Side-chain edits in a minibinder against an Rrf2 family regulator

The target was an Rrf2 family transcriptional regulator from Actinomycetes, with the sequence MASPQSTQFAVAVHVLTYLAGAGAGPGSQPGRLVGATELAASTQVTAVHVRRVLAPLREAGLLASTPGAHGGWRLLVDPADIRLDTVWRLVRGEEPVLAIHLPSPRCPVGRSIQDGLTQVDAEVARATEATLARTTVADLVPR

The starting design was a 72-residue minibinder: NPDLYEEYGDDEIYFEVGVRDGYIYVYIEKDNEPEEFDYADATPAQLARFSPEQLRALELRVRRIRARVAAQ

In silico complex, binder last:
Amino acid sequence: MASPQSTQFAVAVHVLTYLAGAGAGPGSQPGRLVGATELAASTQVTAVHVRRVLAPLREAGLLASTPGAHGGWRLLVDPADIRLDTVWRLVRGEEPVLAIHLPSPRCPVGRSIQDGLTQVDAEVARATEATLARTTVADLVPR
Amino acid sequence: NPDLYEEYGDDEIYFEVGVRDGYIYVYIEKDNEPEEFDYADATPAQLARFSPEQLRALELRVRRIRARVAAQ
Repeated sequence: MASPQSTQFAVAVHVLTYLAGAGAGPGSQPGRLVGATELAASTQVTAVHVRRVLAPLREAGLLASTPGAHGGWRLLVDPADIRLDTVWRLVRGEEPVLAIHLPSPRCPVGRSIQDGLTQVDAEVARATEATLARTTVADLVPR
Repeated sequence: NPDLYEEYGDDEIYFEVGVRDGYIYVYIEKDNEPEEFDYADATPAQLARFSPEQLRALELRVRRIRARVAAQ
């Protein structure tokens, strides 16, 4: 059913960190815009894939795009205020961390496994978020 | 007007249709080969980068942009 989305999270963090390091963040004047081709070259994924990964982040107000060939992306939020758990939640959305199959609803064990693994998945998600909350995008910008 | 544009994306292509002084531009990202062109001057090679479904999506957005420009 659902697959882990770990590559999307890593690409999202990479882009946010690149924008922060490139001077495409708040407080820069004049602010720099970074185009999709530059981001695709850095991440080694396609520009189309970068845009799909960034969509929930744009909707959440972490970054904005300016249209056209001379446009590009910039951060709207201070990188020090962007914790990795925030990015993880936005990229993952409602997807489970564990890929849980659909057991027979007629089977008592099947119902128990679905309920039990759903609860375990929620616990894994919380632990993941707790770990990620200790790191910000600013922490990842190279010196 | 930099706010007057339409965009489209799927697994293969991303494009924008917007307005510059006196013309409608198309900006496209496909196969890591971005380009921008005046819609009125689109070459067969540029249009060939679109599947039939993507081309219909492009034409719809151009129509919408023309209507929004005419309303100003």

The site on the target comprised the helical residues A36, T37, A47, V48, R51, R52 and R58 and a loop carrying P67, G68 and A69. Binder E7, D11 and E29 formed salt bridges with target R58, R52 and R51, respectively. Binder Y14 also met R51, and N32 hydrogen-bonded to the backbone of target A47. Binder Y5, E16, Y27 and E36 lay along the target loop.

All structures and outcomes described here came from computation, not measurement. Each step edited the best design so far, called the parent, and every edit refers to a binder residue.

With E16->D, predicted binding was stronger. Like glutamate, the shorter aspartate in the second strand rested against target P67 and hydrogen-bonded to the backbone of G68. Binder Y14 lost its hydrogen bond to target R51, and E29 its packing there, so the contacts did not explain the gain. The edit was kept.

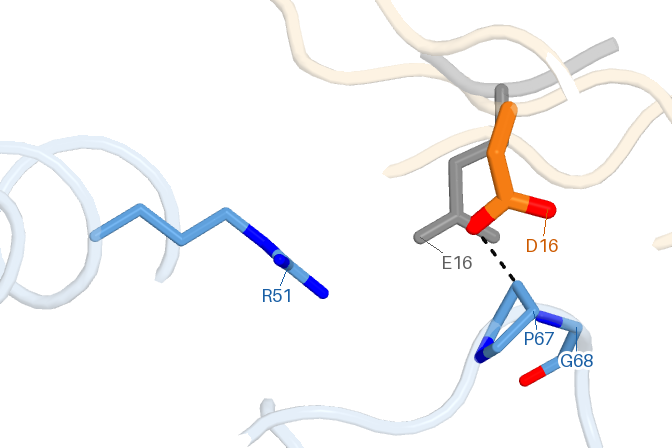
E16->D near target R51, P67 and G68, with the old side chain gray, the new one orange and target residues blue. Each close-up shows one of several predicted models, with close polar atoms joined by dashes; a bond that most other predictions lack is treated as absent in the text.

Y5->L/E12->M/Y14->L was expected to reduce affinity sharply, and the variant could not be placed reliably on the target. Y5 had covered target P67, Y14 had lain against R51, and E12 had only grazed V48. Leucine lacks the flat face that tyrosine offers to proline and arginine, a plausible cause, though the edits were not separated.

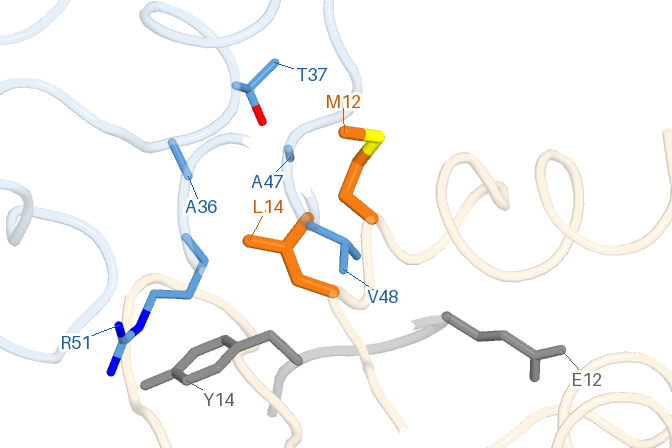
Y14->L and E12->M near target A47, V48 and R51.

E33->G underperformed badly in silico, leaving the binding mode uncertain. E33 had made no lasting contact with the target, so the interface offered no explanation. Glycine may have loosened the fourth strand, where it sat.

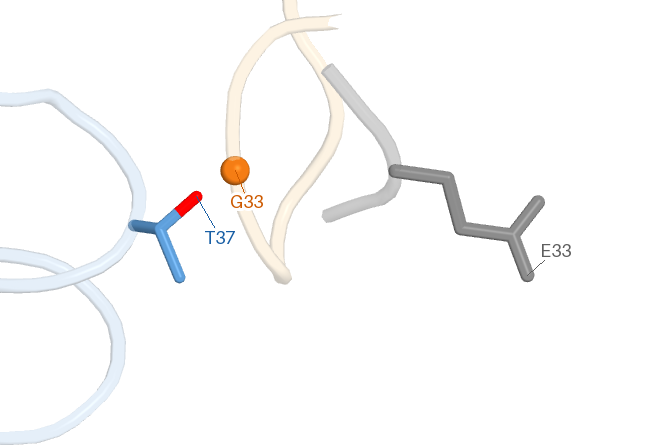
E33->G, overlaid on the parent's pose, with target T37.

After D10->M, predicted binding was much weaker, and no dependable complex emerged. This loop aspartate had merely brushed target V48. Its charge or its influence on the loop's shape may have mattered more than that contact.

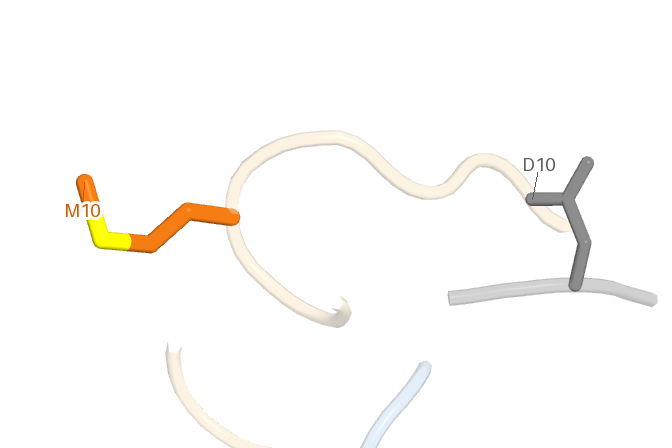
D10->M, overlaid on the parent's pose, with no target residue near enough to show.

G9->L improved the modelled interface. The glycine in the first strand had not engaged the target, whereas leucine settled against target R51 and R52. Arginine has a hydrocarbon stem beneath its charged tip, and covering those stems probably supplied the gain. This variant became the parent.

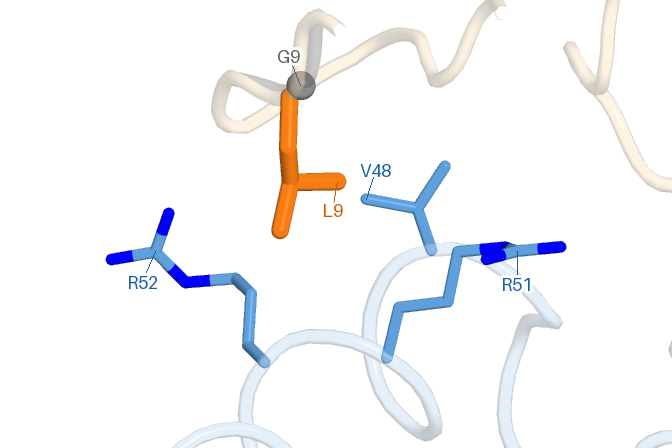
G9->L beside target V48, R51 and R52.

E29->A was expected to reduce affinity greatly, and the binder no longer found a convincing placement. E29, in the third strand, had formed the salt bridge with target R51. Alanine offered neither the charge nor the reach to replace it.

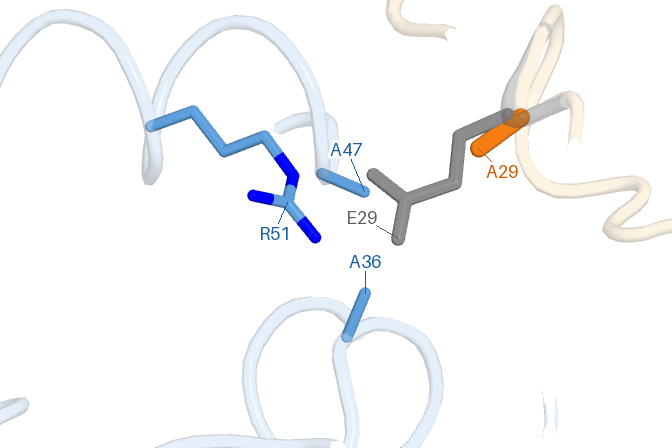
E29->A, overlaid on the parent's pose, near target A36, A47 and R51.

Under R20->Y/N32->Y/E36->V, the modelled interface deteriorated markedly. Y32 gave up the hydrogen bond to the backbone of target A47 and leaned on A40, V45 and T46 instead. V36 still touched target A69 but could not hydrogen-bond to its backbone, and Y20 lost arginine's faint contact with G68 and A69. The new packing apparently failed to repay the lost polar contacts.

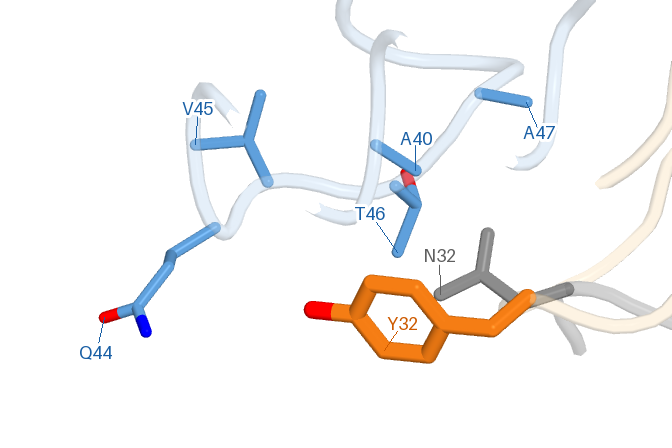
N32->Y among target A40, V45, T46 and A47.

Predicted binding was weaker with E29->M. Methionine traded the salt bridge with target R51 for nonpolar contact with A47. The penalty was smaller than with alanine, suggesting that a long side chain recovered part of what the charge had provided.

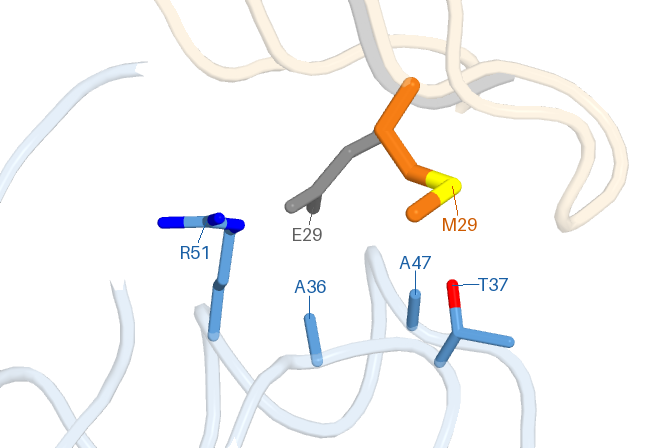
E29->M near target A36, A47 and R51.

Y5->W/E7->K/Y25->R fell far behind the parent in silico. W5 spread over target P67 and G68, but K7 put a positive charge beside target R58, where glutamate had formed a salt bridge. R25 abandoned tyrosine's contact with G68, and binder E36 lost its hydrogen bond to target A69. Repulsion was a likely contributor, though it was not tested alone.

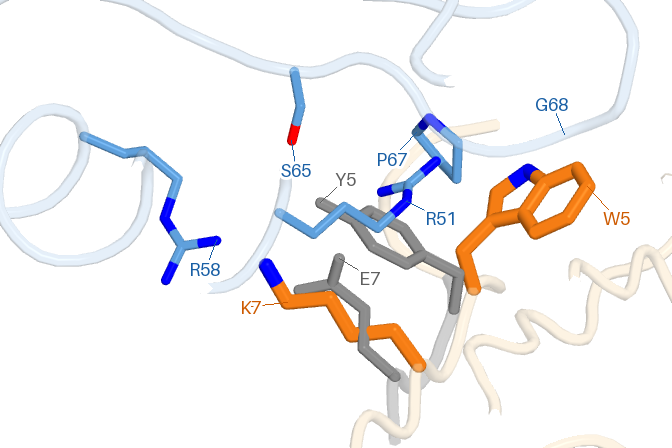
Y5->W and E7->K with target R58, P67 and G68.

For D16->N/R20->I/Y27->Q, predicted binding was far weaker and the complex was poorly defined. D16 had engaged target P67 and G68, Y27 had covered G68 and A69, and R20 had skimmed the same stretch. Removing a charge and an aromatic ring together may have undone the hold on this loop.

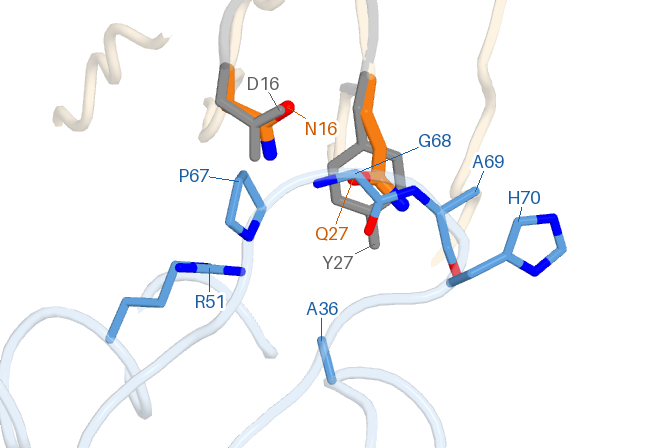
Y27->Q and D16->N, overlaid on the parent's pose, by target P67, G68 and A69.

D16->E was expected to reduce affinity. The restored glutamate made the same contacts with target P67 and G68. Binder Y14 regained its hydrogen bond to target R51, while binder Y25 slipped off G68. The shorter acid was thus favored both with and without L9, perhaps because it let its neighbors sit closer to the loop.

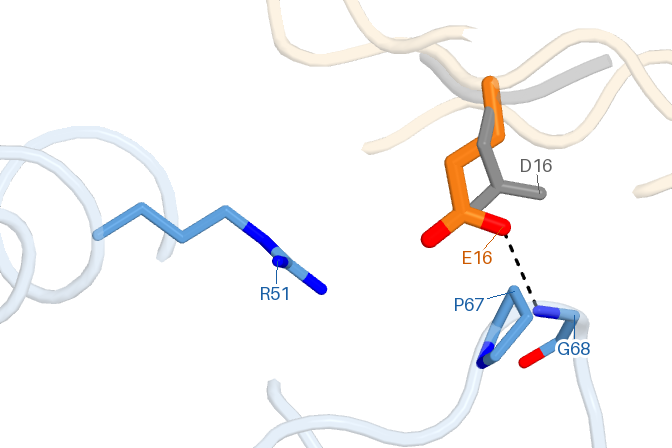
D16->E near target R51, P67 and G68.

D3->T/Y5->W/N32->G outperformed the parent in silico. Position 3 remained away from the target, W5 took over tyrosine's place on target P67, and G32 surrendered the hydrogen bond to A47. Elsewhere, binder P2 came to rest on target P67 and binder P34 on T37. The binder may have seated more snugly, but no single edit could be credited. All three were carried forward.

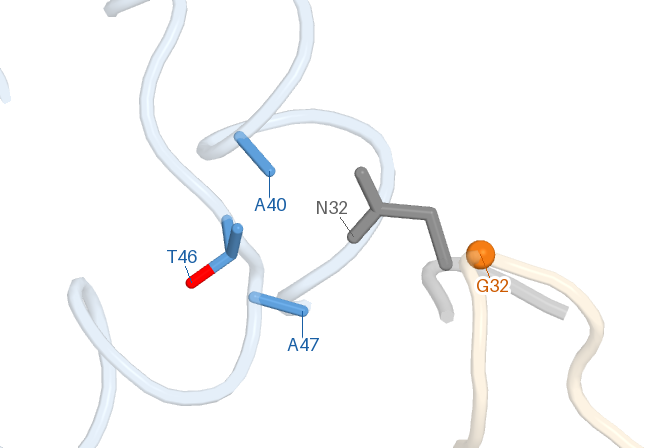
N32->G near target A40, T46 and A47.

The modelled interface deteriorated severely with D11->N/I13->Y/Y14->A, to the point that no trustworthy arrangement remained. D11 had paired with target R52, Y14 had flanked R51, and I13 had lightly touched V48. Losing partners of both arginines at once was the probable cause.

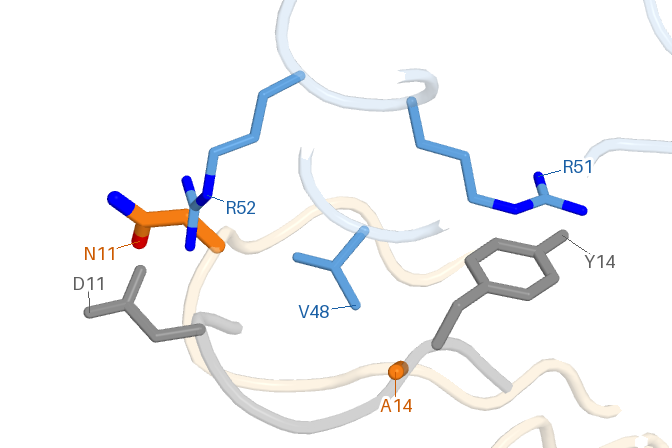
D11->N and Y14->A, overlaid on the parent's pose, with target V48, R51 and R52.

P2->T/L9->E/D16->E gave much weaker predicted binding, with the binder's position unresolved. P2 had contacted target P67, and L9 by now lay across V48 as well as R51 and R52. Glutamate at position 9 might have complemented the arginines but would poorly suit the valine. Its share was unclear, since D16->E had already been unfavorable alone.

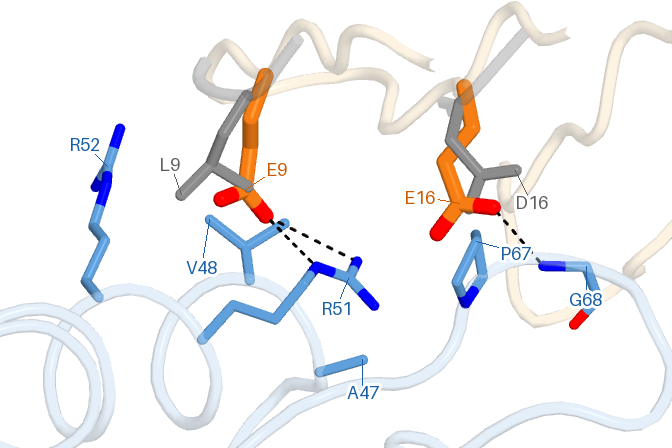
L9->E and D16->E near target V48, R51, R52, P67 and G68.

D10->L/E12->N/E29->Q underperformed by a wide margin in silico, and the binder shifted on the target. L10 lost the backbone hydrogen bond that D10 had been making with target R52, and N12 drew away from V48. Neutral Q29 only grazed target V48 and R51 in place of the salt bridge. The contacts of binder L9, D11 and P34 with target V48, R52 and T37, respectively, also disappeared. Stripping acids from around the arginines may have unseated the whole patch.

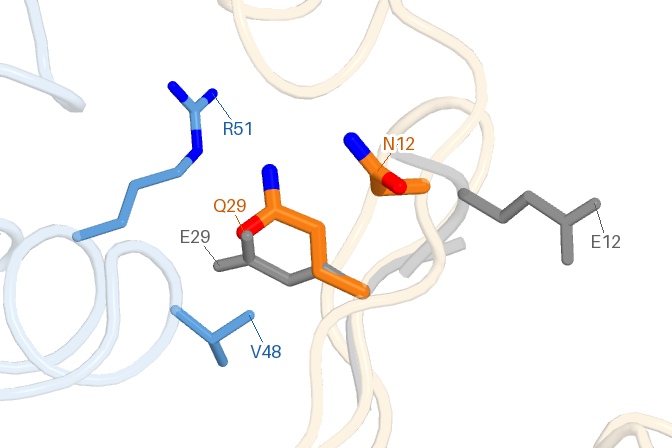
E29->Q and E12->N by target V48 and R51, with the parent overlaid on the new pose.

P2->E was expected to reduce affinity steeply, and it left no credible docking. Proline, near the amino terminus, had rested on target P67. A flexible, charged side chain presumably replaced neither that nonpolar contact nor the ring's restraint on the backbone.

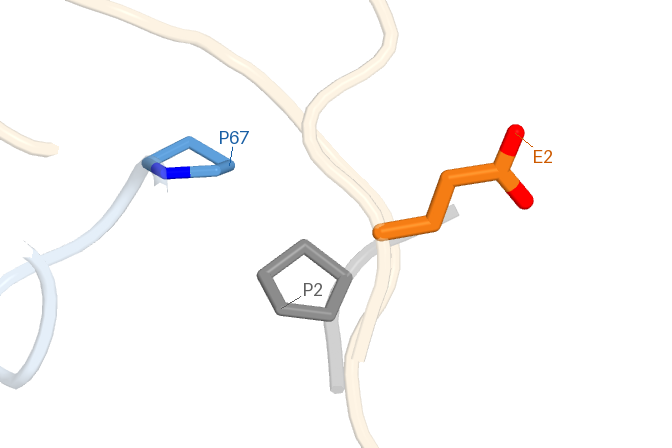
P2->E, overlaid on the parent's pose, beside target P67.

With D11->T/I13->A/D16->E, the modelled interface deteriorated greatly. T11 made only glancing contact with target V48 and R52, without the salt bridge, while positions 13 and 16 kept their contacts. Binder P2 and P34 lifted off target P67 and T37. The drop exceeded that seen earlier for D16->E alone, consistent with an added cost from the lost bridge.

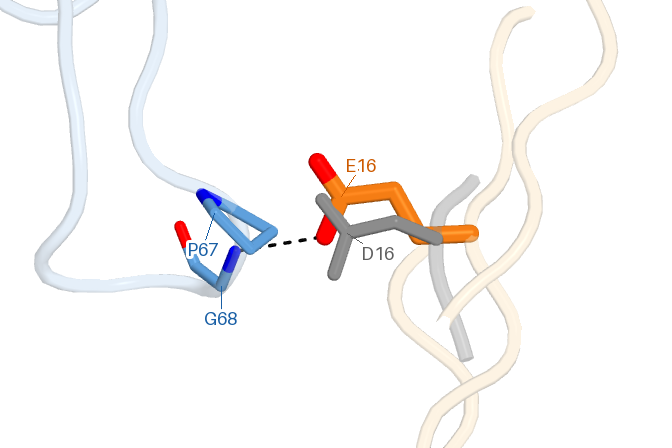
D16->E against target P67 and G68.

The best design carried D3->T/Y5->W/G9->L/E16->D/N32->G. Its predicted binding was far stronger than that of the starting design, and its interface was modelled with confidence. Its sequence was NPTLWEEYLDDEIYFDVGVRDGYIYVYIEKDGEPEEFDYADATPAQLARFSPEQLRALELRVRRIRARVAAQ

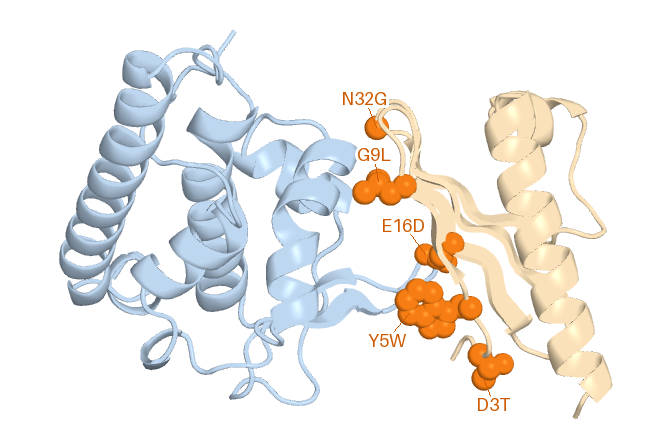
The final complex, with the target pale blue, the binder pale orange and side chains that differ from the start as orange spheres.

The predictions favored a binder that met the target's arginines with acids: E7 for R58, D11 for R52 and E29 for R51, the last supported by single edits. They also favored nonpolar cover there, with binder L9 across target V48, R51 and R52, and Y14 against R51. Along the target loop, the preferred design set the rings of P2 and W5 on P67 and that of Y27 on G68 and A69, while D16 and E36 hydrogen-bonded to the backbone. Binder P34 rested on target T37.

The predictions disfavored neutralizing E29, lengthening D16 and replacing P2 with glutamate. Combinations that put a positive charge beside target R58, removed D11 or took away interface tyrosine rings also fared poorly. Even sparse contact did not make a position safe to edit, as binder D10 and E33 showed.